# Nanobody contacts on an Immunity 22 family protein

The surface this nanobody covers is a patch of strands and loops on an Immunity 22 family protein from Eubacteriales, where aromatic and acidic side chains lie near a methionine.

Target sequence: MGRNCVEIFDFWCNDRESNDPYGTEFKVRVCSNGEDNYGESEEEYVGTGSWMCGIEEVRNFVGQLDEMNHLQGKHAEIKDVSYGGRLCFDLDRMGHVQVSGTLFGVYGIQSLKFEFTGDQTALGPFLDGLRECLRG

Starting nanobody: QVQLVESGGGLVQAGGSLRLSCAASGSIKHAKLAGWYRQAPGKQRELVAAIFGNGDIDYADSVKGRFTLSRDNAKNTVYLQMNSLKPEDTAVYYCNVKLLRDYWGQGTQVTVSS

The two are predicted to dock like this:
């Protein structure tokens, strides 16, 4: 059974110096399993959602993740303006990273609401990947 | 492949009105974005008005109260009603529809004389 995961891919921006508030698009894939208290999985949910936003929203999200990675922030969020998708990262009281939100597919028909504990050791590589997307 | 056909541009005196139309060859009801951008000589292309997949509409501050965006899903057409036109509105206006792919019209010239 797969591990919980979140991935951003197919990143595209029309002009990284643009004021276009809707010129950045990407996809978010989420894998969530239904592990019980004994580590056994009952089911797996996999979904891909579409994001549309401005490049500054991505920069702000990266900044929030960076603060979280340095234990100077507890929340990071990026919203999709087209269908209302949400991707949130939160540090809980135990120091674990909670990943939550809602994905909407292309045209807004399919959706997946998710919440799972993420792998804290993957936060750095995830952030580095987003920094690569911003550089082009 | 979706094709976009723009119409309604032209020359108008300041204070006048124009109505732009953008007819799509396929359904635009659930597009991520359907709307209009414009580009004046020497400037970056900028958003004018957009309707999103969730139904929300956004307008550039410079056109709020003067321009009205609408969509006719039965005709797969997006309209931009432009009232109280100013010389500063002079630009090439581009229809934009974002589905799985990003589609643009060829542009229609709007010229507002003083």
């Amino acid at each position: 059974m797969g591990r919980n995961c979140v991935e951003i891919f197919d990143f595209w921006c029309n002009d990284r110096e643009s004021n276009d508030p809707y010129g950045t698009e990407f996809k978010v894939r989420v894998c969530s399993n239904g592990e019980d208290n004994y580590g056994e999985s009952e089911e797996e949910y996999v979904g891909t959602g579409s994001w549309m936003c401005g490049i500054e929203e991505v920069r702000n999200f990266v900044g929030q993740l960076d603060e979280m990675n340095h234990l100077q922030g507890k929340h990071a969020e990026i919203k999709d303006v087209s269908y209302g998708g949400r991707l949130c990262f939160d540090l809980d009281r135990m120091g674990h990273v909670q990943v939550s939100g809602t994905l909407f597919g292309v045209y807004g028909i399919q959706s997946l609401k998710f919440e799972f504990t993420g792998d804290q050791t993957a936060l750095g590589p995830f952030l580095d990947g987003l920094r690569e997307c911003l550089r082009g | 492949q979706v094709q976009l056909v723009e119409s309604g541009g032209g020359l108008v005196q300041a204070g006048g009105s124009l109505r732009l139309s953008c007819a799509a060859s396929g359904s635009i009801k659930h597009a991520k974005l359907a709307g209009w951008y414009r580009q004046a000589p020497g400037k970056q292309r900028e958003l004018v008005a957009a309707i999103f997949g969730n139904g929300d509409i956004d307008y550039a501050d410079s056109v709020k109260g003067r321009f009205t965006l609408s969509r006719d899903n039965a005709k797969n057409t997006v309209y931009l009603q432009m009232n109280s036109l100013k010389p500063e509105d002079t630009a090439v206006y581009y229809c934009n529809v974002k589905l799985l792919r990003d589609y643009w019209g060829q542009g229609t010239q709007v010229t507002v004389s003083s």

All structures and binding outcomes here come from computation, and none has been measured. Numbering runs sequentially along each chain and follows no antibody scheme. CDR1, CDR2 and CDR3 are the nanobody's variable loops.

## CDR3 and the target's Glu25

What happens when the starting design receives K98R and D102R in CDR3?

It ranks far better and becomes the best design so far, with both replacements carried forward. Binder Asp102 places a negative charge near target Glu25, whereas Arg102 forms a salt bridge with it and rests against target Trp12. Binder Arg98 keeps lysine's contacts with target Glu25 and Met52 and adds a hydrogen bond to the target's Tyr22 backbone. Turning repulsion into attraction probably helps, though neither replacement is tested alone.

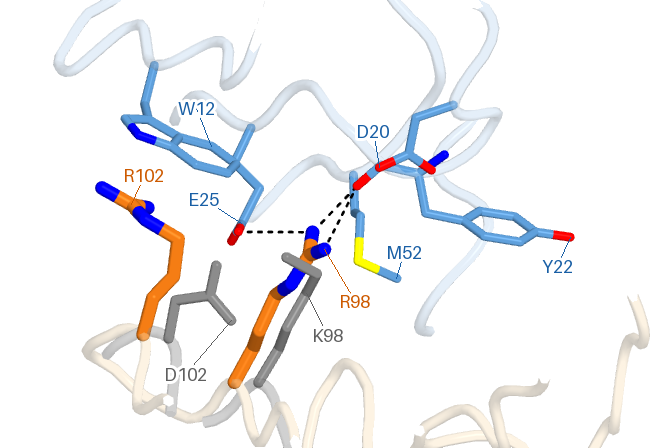
K98R and D102R, with old side chains gray, new ones orange, and target residues including Trp12, Tyr22 and Glu25 blue. The close-ups each come from a single predicted structure, whose polar contacts are dashed; the text goes by what most predictions agree on, which may be fewer bonds.

How does this design respond to R98K and R102L?

It scores far below the best design so far, and no reliable binding arrangement emerges. Leucine cannot reproduce binder Arg102's salt bridge to target Glu25, and lysine offers fewer hydrogen-bond donors than arginine. Either difference could contribute.

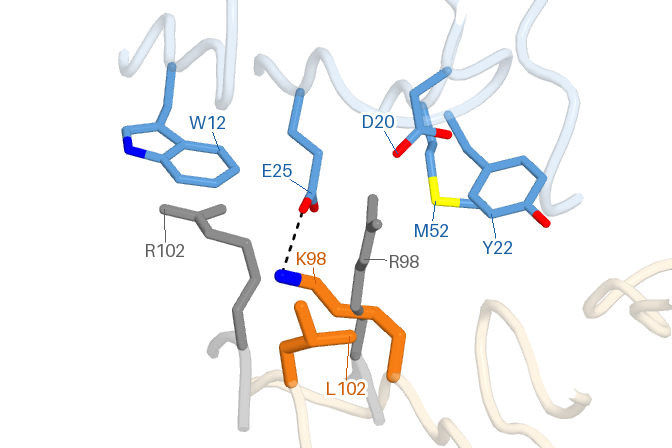
R98K and R102L beside target Trp12, Tyr22 and Glu25.

## Around the target's Tyr22 and Met52

What follows from S27K, L33N, F52K and D58E?

The set is predicted to be very damaging. Binder Leu33 and Phe52 both lie against target Tyr22 and Met52. Asn33 keeps both contacts, but Lys52 reaches only the tyrosine, and polar groups plausibly suit this largely nonpolar patch poorly. Binder Glu58 preserves aspartate's hydrogen bond to target Tyr22, while binder position 27 stays clear of the target.

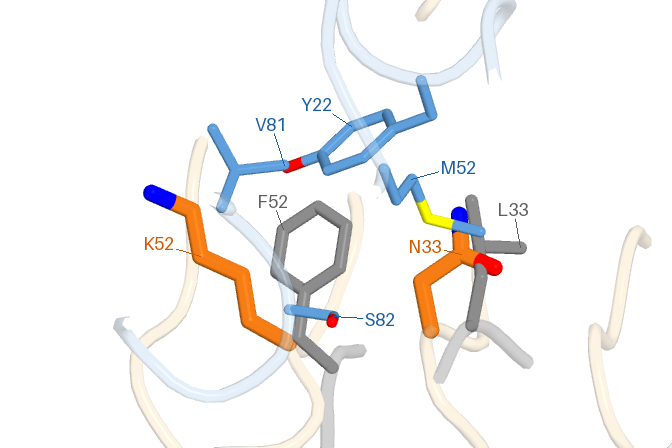
F52K and L33N near target Tyr22 and Met52.

Where does a design with A31G, F52L, D58R and L100F rank?

It ranks worse. Replacing binder Phe52 with leucine trades contact with target Met52 for Val81. Binder Arg58 still touches target Tyr22 but lacks aspartate's hydrogen bond, and binder Lys32 loses its salt bridge to target Glu25. These losses seem likelier causes than binder Gly31 and Phe100, which only graze the target.

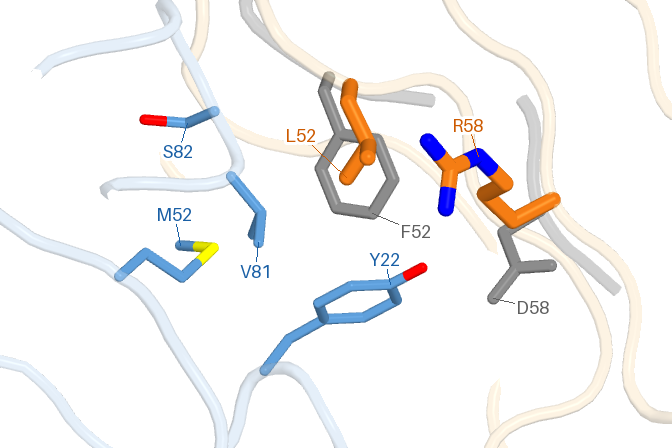
F52L and D58R with target Tyr22, Met52 and Val81.

## CDR3 and the neighboring loops

How do F52I, R98A, L99F and R102K fare together?

They score below the best design so far. Binder Ala98 gives up all of arginine's contacts, Lys102 touches target Glu25 without a salt bridge, and Ile52 misses target Met52. Binder Phe99 meets target Tyr107 as leucine does. Weaker charge pairing is a plausible explanation.

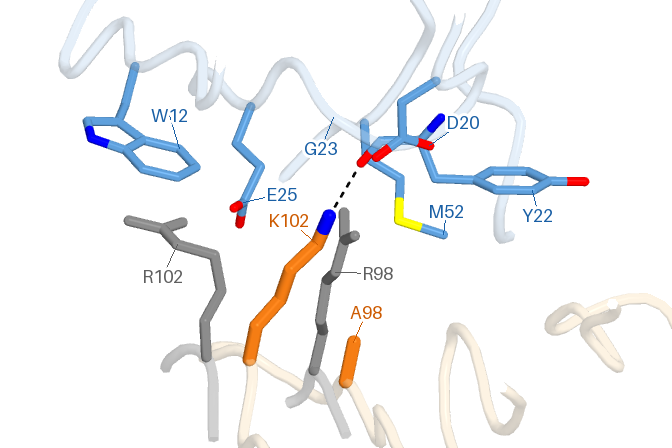
R102K and R98A around target Tyr22, Glu25 and Met52.

What is the effect of H30M, F52V, R98Y and R102I?

The design ranks far worse. Binder Tyr98 hydrogen-bonds to target Glu25, but both CDR3 salt bridges disappear, and binder Ile102 scarcely reaches target Trp12. Binder Val52 also loses target Met52. An added contact between binder Met30 and target Ile109 apparently cannot compensate.

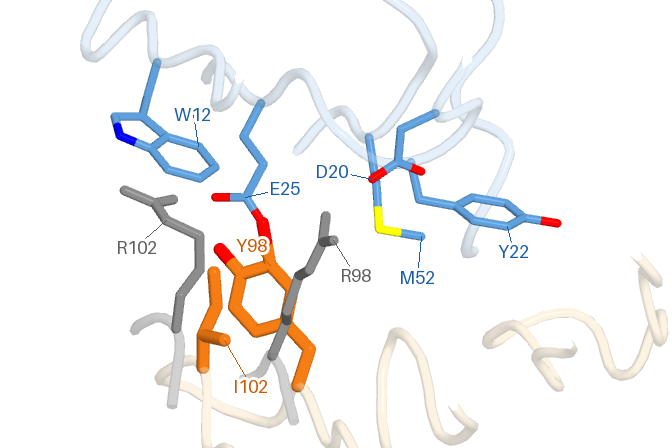
R98Y and R102I beside target Trp12, Glu25 and Met52.

What comes of combining K32M, D58S, L100V and R102F?

The combination is predicted to be severely damaging, and the nanobody's placement becomes uncertain. It removes the binder charges at 32 and 102 that pair with target Glu25, along with the aspartate that bonds to target Tyr22. Those losses may matter more than binder Leu100, which has no lasting contact.

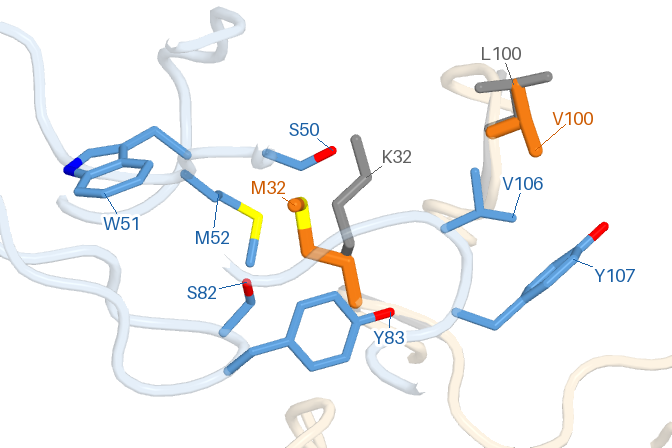
K32M and L100V near target Ser82, Tyr83 and Val106.

## Where CDR1 and CDR3 meet the target

How does the design do with S27H, K32R, F52H and D58Y?

It ranks worse. Binder Arg32 forms a salt bridge with target Asp80, whereas lysine pairs with target Glu25, so keeping a charge need not keep its partner. Binder His52 bonds to the backbone of target Val81 but leaves Met52. Binder Tyr58 lies against target Pro21 and Tyr22 without aspartate's hydrogen bond. The new contacts seem a poor exchange for the old.

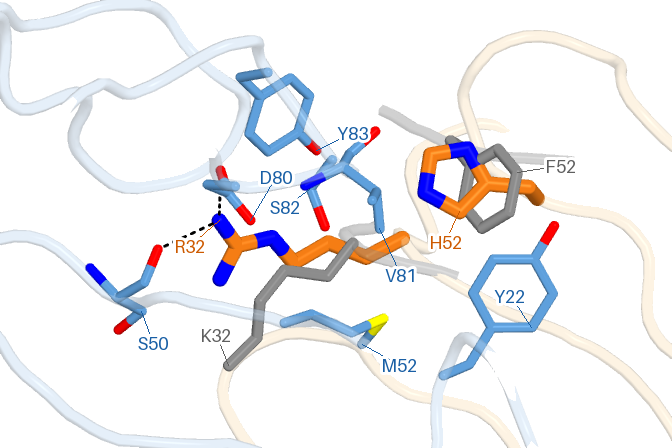
K32R and F52H among target Met52, Asp80, Val81 and Ser82.

What do K32S, L33M, L99Q and R102K do to the ranking?

They place the design far below the best design so far. Binder Ser32 keeps the backbone hydrogen bond to target Tyr83 but cannot form lysine's salt bridge. Binder Met33 loses target Tyr22, and binder Gln99 only brushes target Tyr107. Because binder Lys102 retains arginine's contacts here, the other replacements look more suspect.

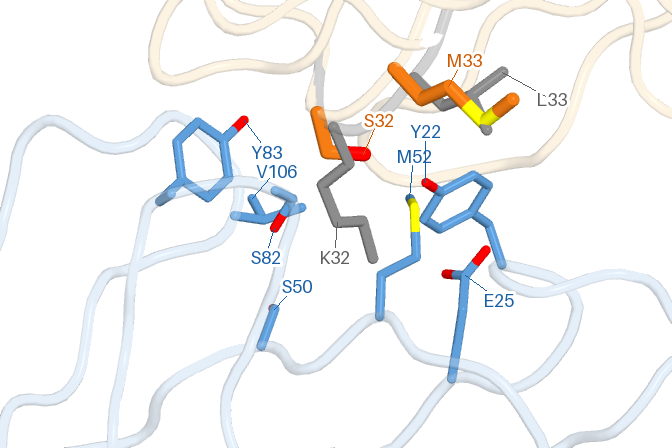
K32S and L33M with target Tyr22, Glu25, Met52 and Tyr83.

What is the result of K29A, L100A, R101N and R102Q?

The set is predicted to be damaging. Binder positions 29, 100 and 101 have little or no target contact before or after. Binder Gln102 still lies against target Trp12 and Glu25, but a hydrogen bond takes the place of the salt bridge. This suggests that the charge at 102 matters, although losing the positive charges at 29 and 101 could also count against an acidic target.

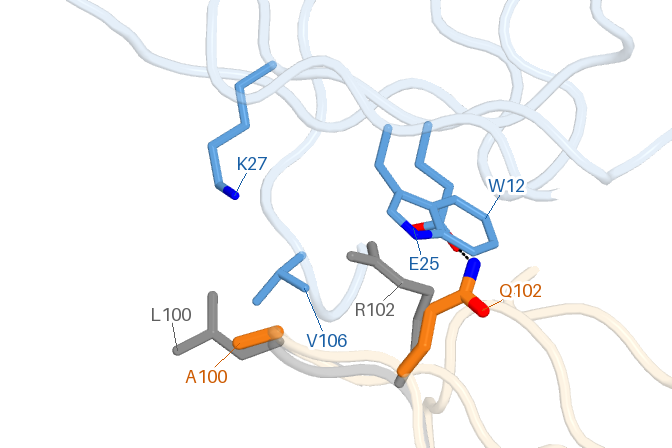
R102Q and L100A near target Trp12, Glu25 and Val106.

How does the pair K32S and R98Y perform?

It ranks far worse. Both of the original binder side chains form salt bridges with target Glu25, and neither replacement can, although Tyr98 rests against it. The nanobody shifts position, and binder Phe52 loses target Met52. The two charges may therefore help set its orientation.

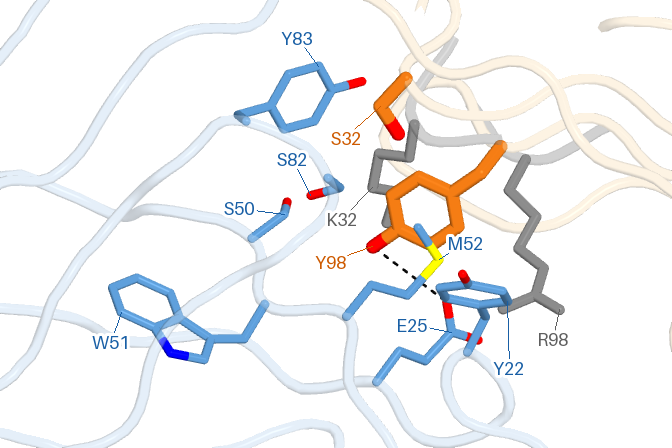
R98Y and K32S around target Glu25, Met52 and Tyr83.

## The target's Tyr22 and Ser82 loops

What happens with S27A, A31R, L33R and D58Q?

The design scores far below the best design so far and yields no dependable model of the complex. One possible cause is that arginine at binder position 33 brings a long, charged side chain to the spot where leucine fits against target Tyr22 and Met52. Replacing binder Asp58 may also disturb its bond to that tyrosine.

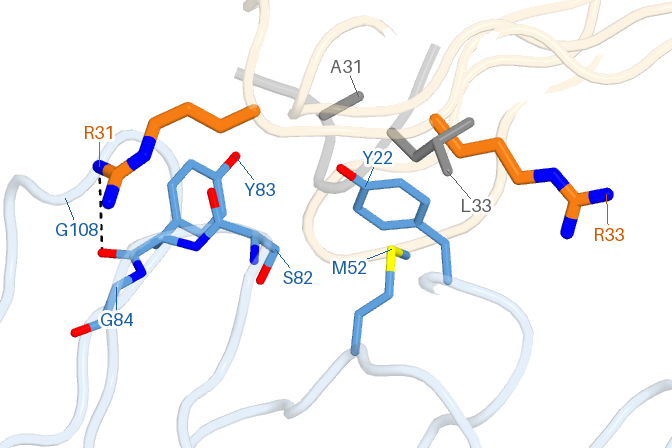
L33R and A31R beside target Tyr22, Met52 and Tyr83.

Where do F52L and D58L leave the design?

It ranks far worse. Both binder leucines touch target Tyr22, but Leu52 lacks phenylalanine's contact with target Met52, and Leu58 cannot make aspartate's hydrogen bond. The disturbance appears to spread to CDR1, which loses its backbone bonds to target Tyr83 and its salt bridge to target Glu25.

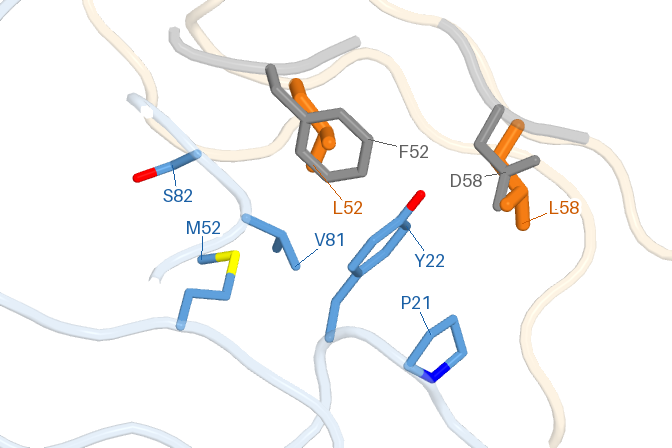
F52L and D58L with target Pro21, Tyr22 and Met52.

What is the outcome of D58S with R98K?

The pair is predicted to be highly damaging, leaving no trustworthy bound structure. Binder Asp58 and Arg98 both hydrogen-bond to target Tyr22, so replacing them together may loosen the hold on that loop. Their separate effects are unknown.

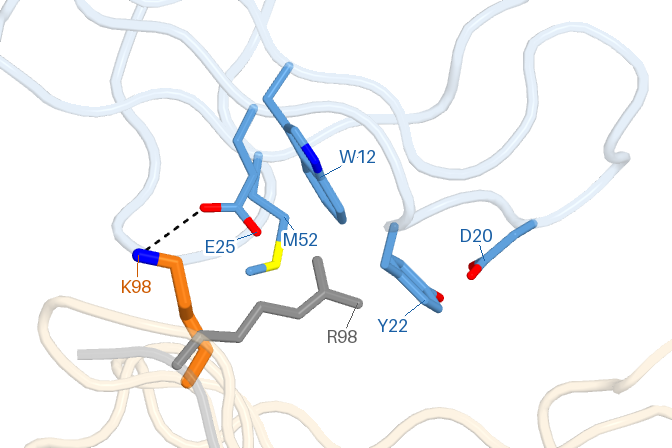
R98K near target Tyr22, Glu25 and Met52.

How does the nanobody take F52P, G53L, L100K and R102F?

It scores far below the best design so far. Binder positions 53 and 54 lose their backbone hydrogen bonds to target Ser82, perhaps because adding proline and removing glycine restrict the shape of CDR2. Binder Pro52 misses target Met52, and binder Phe102 touches target Trp12 and Glu25 with no charge to offer. Binder Lys100 makes no lasting contact.

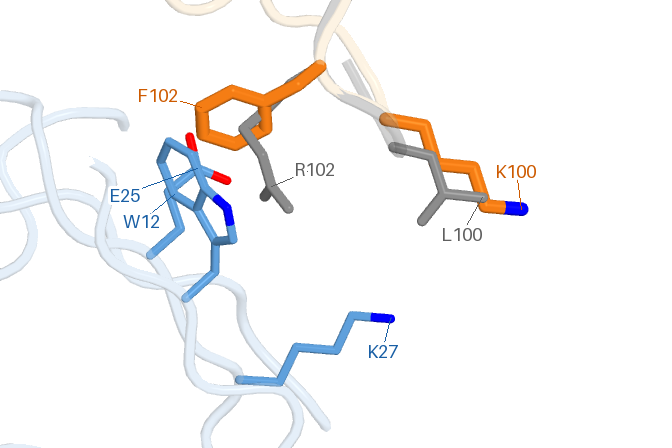
R102F and L100K beside target Trp12, Glu25 and Lys27.

What follows from H30N, A31Y, F52I and L99G?

The design ranks better and becomes the best design so far, with all four replacements carried forward. Binder Ile52 keeps phenylalanine's contacts with target Tyr22 and Met52 and adds Ser82. Binder Asn30 loses histidine's backbone bond to target Tyr83, which binder Tyr31, like alanine, only grazes. Binder Gly99 gives up leucine's contact with target Tyr107, and backbone bonds from binder Lys32 and Gly53 also disappear. The contacts do not readily explain the gain.

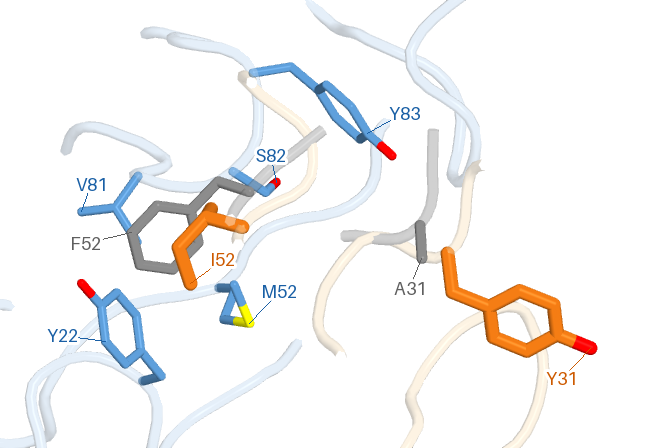
F52I and A31Y among target Tyr22, Met52, Ser82 and Tyr83.

How does this design respond to K32S, N54L, D58E and R102L?

It ranks far worse, and its position on the target cannot be predicted with confidence. Removing binder Lys32 and Arg102, both paired with target Glu25, is a likely cause. The other replacements might also upset binder Asn54's backbone bond to target Ser82 and Asp58's bond to target Tyr22.

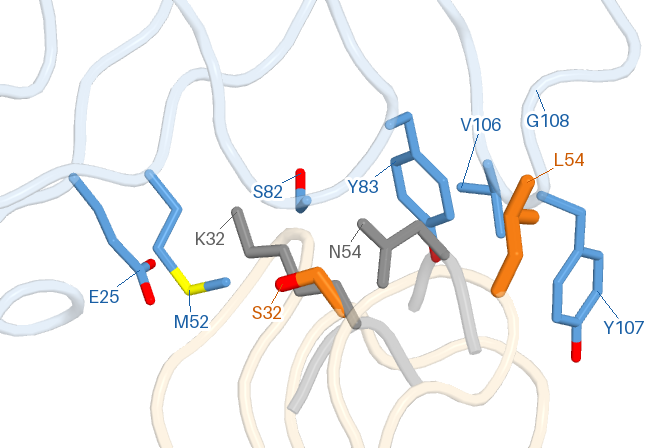
K32S and N54L near target Glu25, Ser82 and Tyr83.

## The whole interface

The best design overall carries H30N, A31Y, F52I, K98R, L99G and D102R. It ranks far better than the start, and its interface is predicted with confidence.

Its sequence: QVQLVESGGGLVQAGGSLRLSCAASGSIKNYKLAGWYRQAPGKQRELVAAIIGNGDIDYADSVKGRFTLSRDNAKNTVYLQMNSLKPEDTAVYYCNVRGLRRYWGQGTQVTVSS

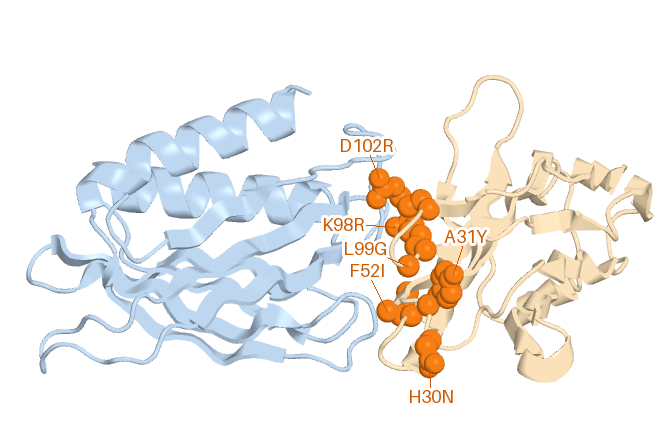
The final complex, with the target pale blue, the binder pale orange and side chains that differ from the start as orange spheres.

The predictions favor positive charge around target Glu25, supplied by binder Lys32, Arg98 and Arg102, with both arginines also lying against target Trp12. They favor nonpolar side chains that span target Tyr22 and Met52: leucine at binder position 33, and isoleucine or phenylalanine at 52. Hydrogen bonds complete the interface, from binder Asp58 to target Tyr22, from the binder's Asn54 backbone to target Ser82, and from binder framework residues Tyr37 and Gln44 to target Asp20 and Asp15, respectively.

Because replacements come in groups, rules for single positions remain inferences. On the binder, the predictions argue against an acid at 102, neutral side chains at 32, 98 or 102, polar or charged ones at 33 or 52, proline at 52 with a bulky neighbor at 53, and giving up aspartate at 58.